Target, an SCP2 sterol-binding domain-containing protein from Bacillota: MSEVKHTIDTMNATIKENPALVKGIEAVYQFHVKDDHPDTFQFVLRGEDSYIAEGAKEKADCILHIKADHFIKLAKGTLKGTTAFLSGKLKIEGEIGMAIKLESILSRINHKLQT

Starting design, a 94-residue minibinder: SPRERYVDLALTVLAALVLVAQEQGLSERFIESIRSVAREIVDEGRVTRRHLRKIKRFVKRVGAENVKRAIRKYLGEDLNEEDYRQIDEIMTVV

Here is the predicted structure of the unmutated complex.
Amino acid sequence: MSEVKHTIDTMNATIKENPALVKGIEAVYQFHVKDDHPDTFQFVLRGEDSYIAEGAKEKADCILHIKADHFIKLAKGTLKGTTAFLSGKLKIEGEIGMAIKLESILSRINHKLQT
Amino acid sequence: SPRERYVDLALTVLAALVLVAQEQGLSERFIESIRSVAREIVDEGRVTRRHLRKIKRFVKRVGAENVKRAIRKYLGEDLNEEDYRQIDEIMTVV
Repeated sequence: MSEVKHTIDTMNATIKENPALVKGIEAVYQFHVKDDHPDTFQFVLRGEDSYIAEGAKEKADCILHIKADHFIKLAKGTLKGTTAFLSGKLKIEGEIGMAIKLESILSRINHKLQT
Repeated sequence: SPRERYVDLALTVLAALVLVAQEQGLSERFIESIRSVAREIVDEGRVTRRHLRKIKRFVKRVGAENVKRAIRKYLGEDLNEEDYRQIDEIMTVV
């Protein structure tokens, strides 16, 4: 199991246990994680029905491209989303305003994981 | 730390600048100049007076109210009153 897969499974469990972390957010974020397998995941945010899954089964509102090591840092909070975006480590297709909201989502998940 | 927070706020302003510049259809060359300042700040680990002068020129180019609106709309959830005060300082031409 890749470190990316492990991270995704942990985040998925956290969202399932704490749906308030994504309350008021309805969006599908699709990640293409370079140099990983499987390399595609979706964060499907729909309140209590939110989940993270492999593949691209839902229509994405935003598509995000990132290398595996940067994804891990982003998910753990050691790389800020704004920094990754500005430095080119994170590339975004689609509604950029929605992608910026992702930083808040990741921050909430990370805060919960550290308690 | 207060310094790390200030860097984060400056990067927030720069991200909002890219957003507004894209909405206004400004050139990729202009947008790249914004990104270049952000890379300098990240590499140096601090915000210098030279960085602030460049940020303030970007803000003047796209409109301070447009930048503030973008920050409140997209980035304001995790910002407190002190953060907004510092953002205003970063954005204000003296």

The site on the target is mostly helical. One stretch presents the hydrophobic F85 and L86 beside T82, T83 and S87, with K80 in the preceding loop. Another runs from a loop at G94 and E95 through I96, G97, M98 and I100 to the polar K101, E103, S104, S107 and R108.

All structures and binding changes here are computed predictions, not laboratory measurements. Each variant is made from the best design so far, called the parent, and compared with it. Swaps are always in the binder, which at the start has no reliably predicted position on the target.

## A15→E

A15 lies in the binder's first helix, with no contacts that can be assigned. In terms of predicted binding, A15→E is a step backward from the parent and is dropped. The complex remains uncertain, so contacts cannot explain the loss.

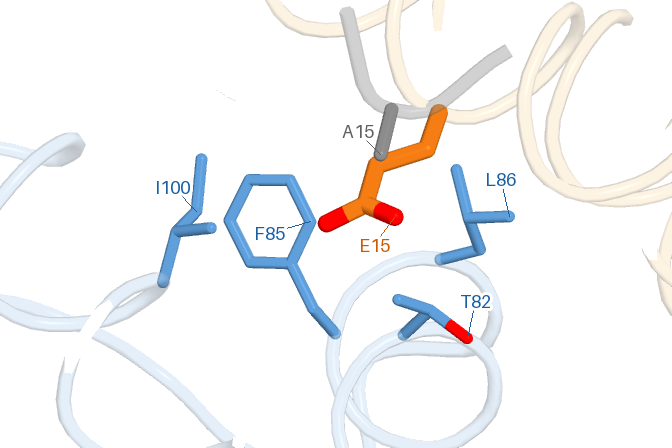
A15→E, with the old side chain in gray, the new one in orange, and target T82, F85, L86 and I100 in blue. These views use one predicted model apiece and draw its polar contacts as dashes; the text goes by what most predictions agree on, which may be fewer bonds.

## D78→G

This swap removes an acidic side chain with no known partner from helix 4. Relative to the parent, D78→G is predicted to give an equivalent binder. There is still no dependable pose, and the parent stays.

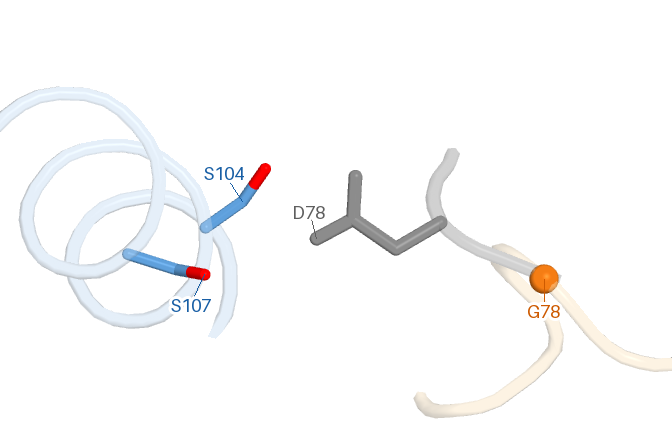
D78→G near target S104 and S107.

## L14→R

L14, in helix 1 and also without assignable contacts, becomes a long, positively charged residue. In simulations of the complex, the L14→R variant is predicted to bind less favorably than the parent and is set aside. Its placement is unresolved, though the position may prefer a hydrophobic side chain.

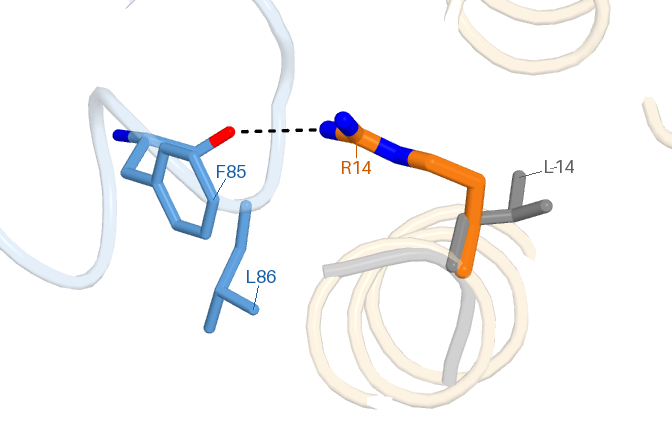
L14→R near target F85 and L86, with the old binder laid onto the new pose.

## L19→I

L19 in helix 1 has no established contacts, and the swap moves its branch point closer to the backbone. For predicted binding, L19→I is an improvement, and this variant becomes the parent. The binder now takes a definite position, with I19 against target F85 and I96. A side chain branched at the β carbon probably fits this hydrophobic patch better than leucine.

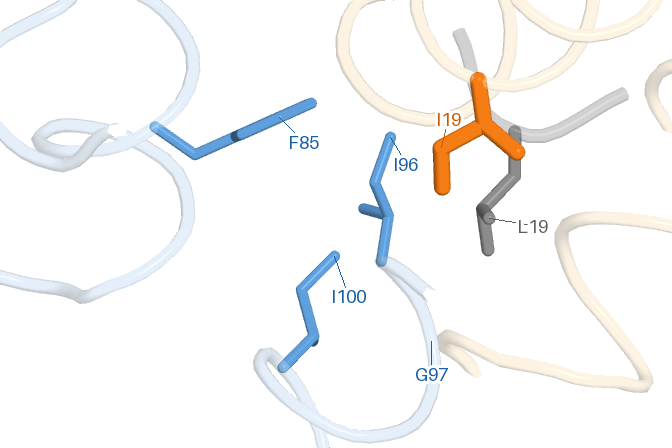
L19→I with target F85, I96, G97 and I100.

## D78→L

The parent's D78 makes no lasting contact with the target. D78→L is expected to leave the binder as good as the parent, and is not kept. The leucine rests against target S104, a small polar residue that may offer it little hydrophobic surface.

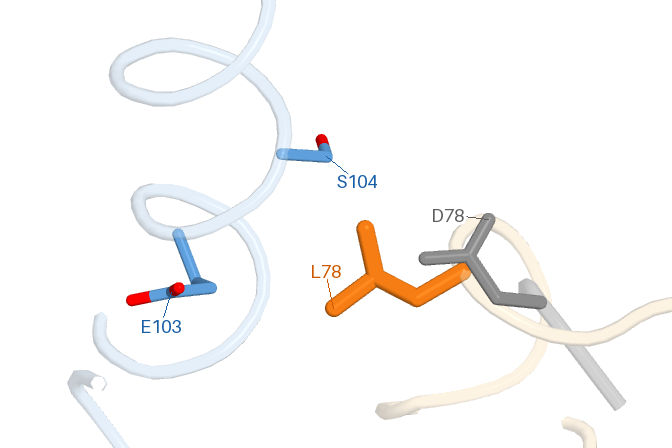
D78→L beside target E103 and S104.

## V42→Q

V42, in the binder's second helix, only grazes target T83. In the modelled complex, the V42→Q variant binds about as favorably as the parent, so valine stays. The longer glutamine makes fuller contact with T83, but the cost of partly burying its amide may cancel the benefit.

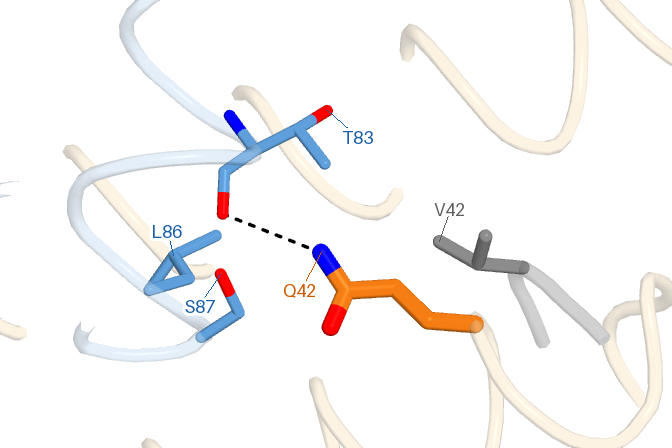
V42→Q with target T83, L86 and S87.

## L14→E + A38→V

L14 in helix 1 and A38 in helix 2 both lie against target L86. In terms of computed binding, L14→E + A38→V is a step back from the parent, and neither is retained. The binder loses its defined position. A charge beside L86 or crowding by the valine could be responsible, and this variant cannot separate them.

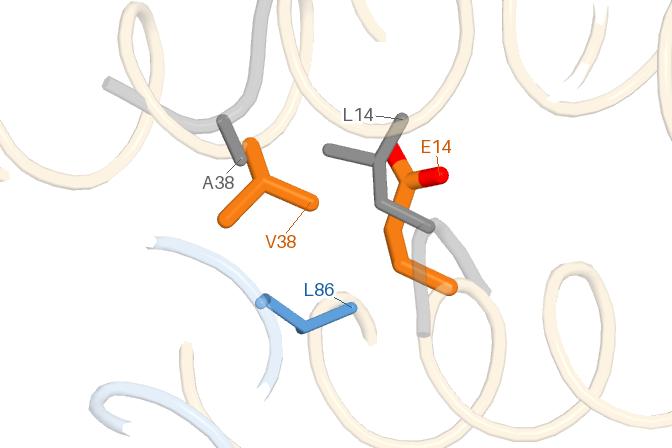
L14→E + A38→V around target L86.

## I19→V

I19 sits against target F85 and I96, and valine is one carbon smaller. Relative to the parent, I19→V yields a comparable binder in the prediction, and isoleucine remains. V19 only brushes target I96 and I100, which suggests that the shared β branch matters more here than the extent of contact.

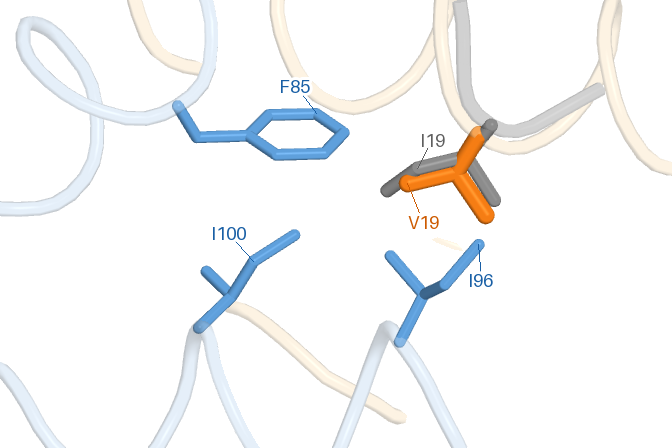
I19→V with target F85, I96 and I100.

## R35→L

R35 in helix 2 hydrogen bonds to the backbone of target F85 and L86 and leans on L86. In complex with the target, the R35→L variant is predicted to bind far more favorably than the parent and replaces it.

L35 gives up the hydrogen bonds for nonpolar contact with both residues. Binder I19 gains target G97 and I100, while binder L14 eases away from L86 and binder R5 approaches the like-charged target K80. Leucine likely covers this hydrophobic patch without the cost of drawing a charged group out of water.

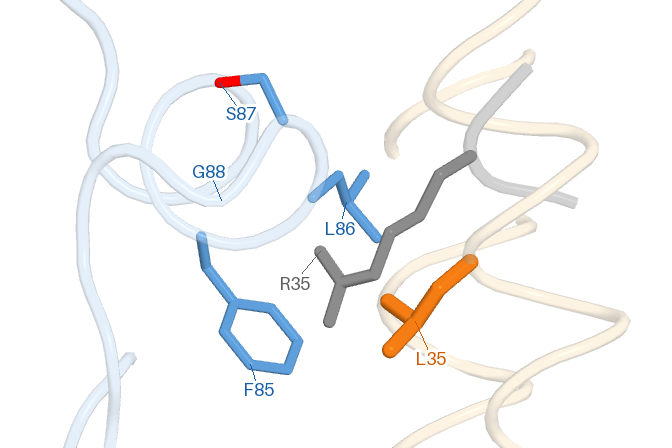
R35→L with target F85, L86, S87 and G88.

## L75→Y + E77→S

In helix 4, L75 contacts target I100, while E77 hydrogen bonds to target S104 and forms a salt bridge with R108. For predicted binding, L75→Y + E77→S is a large step backward from the parent and is discarded.

Y75 keeps I100 and adds a hydrogen bond to target T82, but S77 holds nothing steadily. Binder Q22 loses its hydrogen bonds to the target backbone at G94 and I96, and binder I19 loses G97, although binder D8 and V42 settle against target K80 and T83, respectively. The lost polar links, the ring's bulk, or both may be to blame.

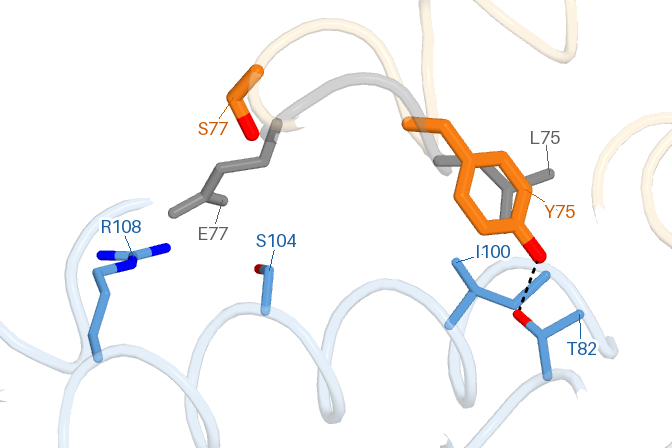
L75→Y + E77→S with target T82, I100, S104 and R108.

## A15→N

The parent's A15 is tucked against target T82. Relative to the parent, A15→N is predicted to make a far poorer binder, and alanine stays. No reliable pose survives. Since glutamate also fares worse here, the space may be too tight or too nonpolar for a larger, polar side chain.

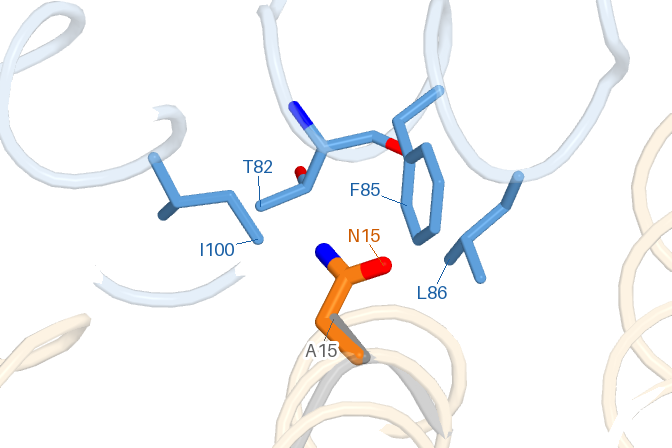
A15→N near target T82, F85, L86 and I100, with the variant laid onto the parent's pose.

## L75→F

L75, which contacts target I100, becomes aromatic. In the computed complex, the L75→F variant is expected to bind less favorably than the parent and is dropped. F75 reaches both target T82 and I100, but binder I19 loses I100 and binder E77 loses its hydrogen bond to target S104. The ring may gain its own contact by displacing other parts of the interface.

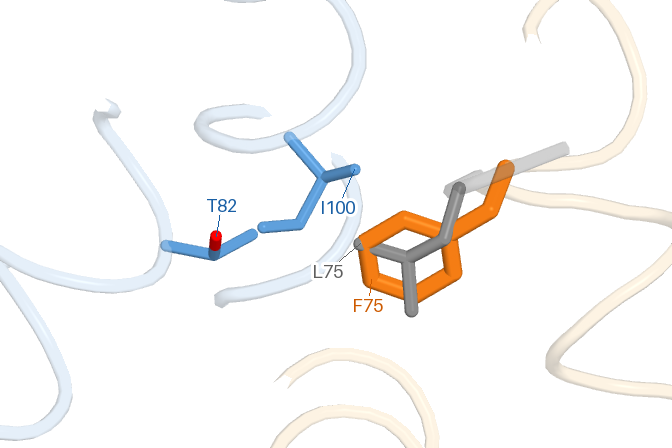
L75→F with target T82 and I100.

## A15→Y + V18→Y

In helix 1, A15 meets target T82 and V18 meets target F85. In terms of modelled binding, A15→Y + V18→Y is a major setback, and the parent stands. The binder can no longer be placed with confidence. Two large rings probably overfill the interface, in keeping with the other swaps at 15, but the effect of V18→Y alone is unknown.

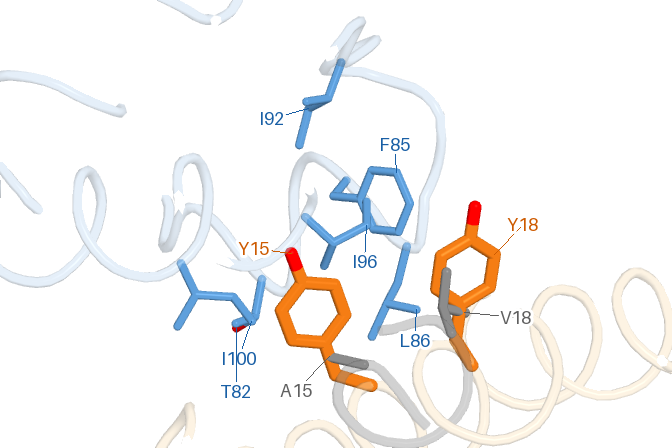
A15→Y + V18→Y among target T82, F85, L86, I92, I96 and I100.

## V42→I

The parent's V42 makes only glancing contact with target T83 and S87. V42→I is predicted to make a better binder than the parent and is carried forward. I42 fits against target T83, L86 and S87. The extra carbon seems to supply reach without the polarity of the glutamine tried on an earlier parent.

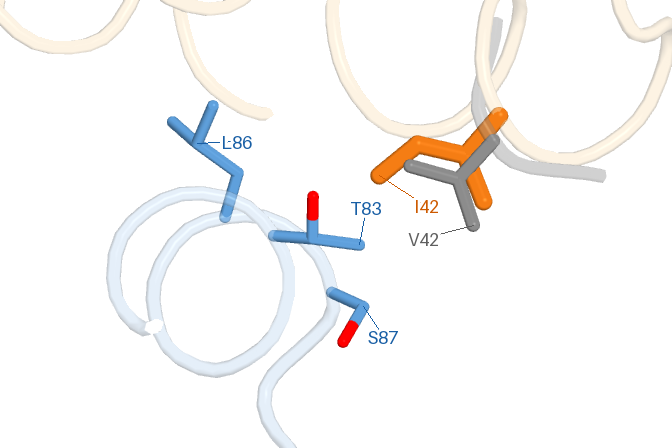
V42→I with target T83, L86 and S87.

## L14→V + R39→Q

L14 lightly touches target L86, and R39 in helix 2 skims target L86 and S87. In simulations, the L14→V + R39→Q variant is predicted to bind less favorably than the parent and is not kept. Both new residues retain those faint contacts, yet binder I19 and L75 lose target I100. The local contacts do not explain this, and neither swap can be singled out.

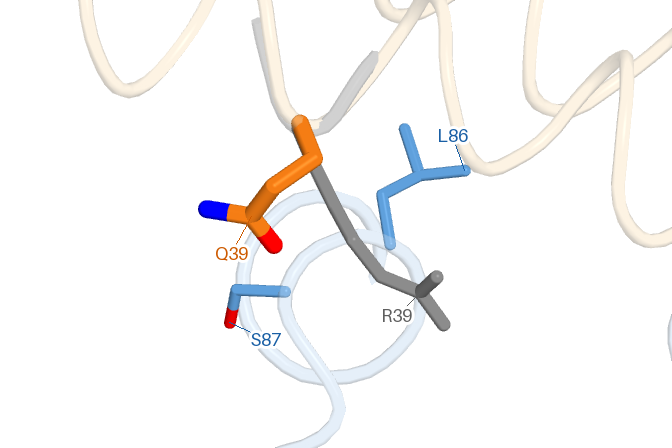
R39→Q beside target L86 and S87.

## L75→I + D78→L

L75 rests on target I100, while D78 has no stable partner on the target. For predicted binding, L75→I + D78→L is an improvement, and both swaps enter the parent. I75 keeps I100 and L78 lies against target E103, although binder I19 loses I100 and binder E77 loses its hydrogen bond to target S104. Helix 4 may seat better with this pair. D78→L alone is neutral on an earlier parent, which hints at a role for I75 without isolating it.

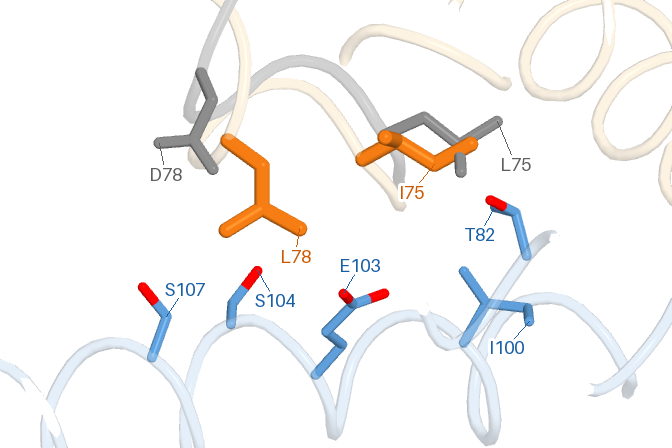
L75→I + D78→L with target T82, I100, E103, S104 and S107.

## K73→E

K73 in helix 4 just reaches target K101, and the swap reverses its charge. Relative to the parent, K73→E gives an equivalent binder in the prediction and is not adopted. E73 forms a salt bridge with K101, but water may compete well enough to leave little net gain.

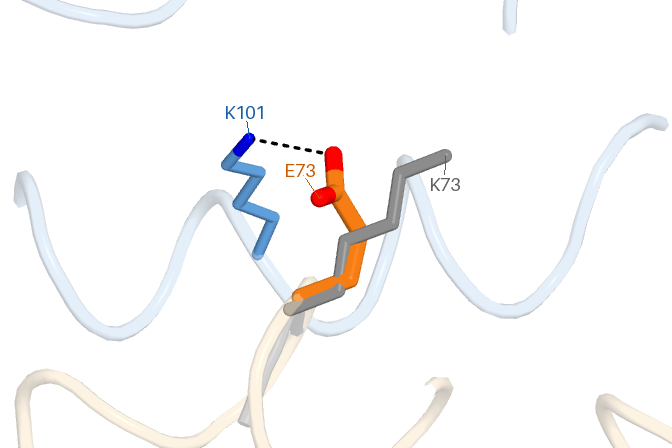
K73→E beside target K101.

## The overall best

The best design carries L19→I + R35→L + V42→I + L75→I + D78→L: SPRERYVDLALTVLAALVIVAQEQGLSERFIESILSVAREIIDEGRVTRRHLRKIKRFVKRVGAENVKRAIRKYIGELLNEEDYRQIDEIMTVV

It is predicted to bind far better than the start, with a confidently modelled interface.

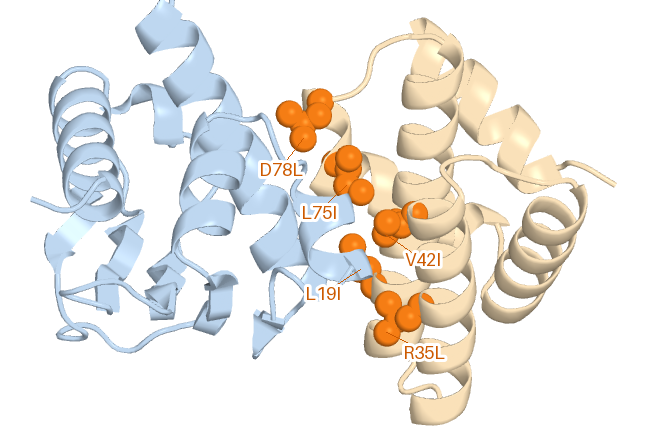
The whole final complex, with the target in pale blue, the binder in pale orange, and side chains that differ from the start as orange spheres.

## What the target wants

The predictions favor nonpolar cover for target F85 and L86. Binder L11, A15, L35, A38 and I42 surround L86, and binder V18 meets F85. Leucine in place of arginine at 35 gives the largest predicted gain. Position 42 does best with isoleucine, 19 with a β-branched residue beside target I96, and 15 with the small alanine.

Along the target's other helix, the predictions favor aliphatic residues, with binder I75 on target I100 and L78 on target E103, though these two show a gain only as a pair. Binder Y74 covers target G97, M98 and K101. Two polar anchors look worth preserving, although neither is tested alone: binder Q22, bonded to the target backbone at G94 and I96, and binder E77, paired with target R108.

The predictions argue against larger residues at binder position 15, aromatic rings at 75 and, less cleanly, replacing L14. An added contact or salt bridge does not by itself improve computed binding, so each swap is best judged by how the whole interface responds.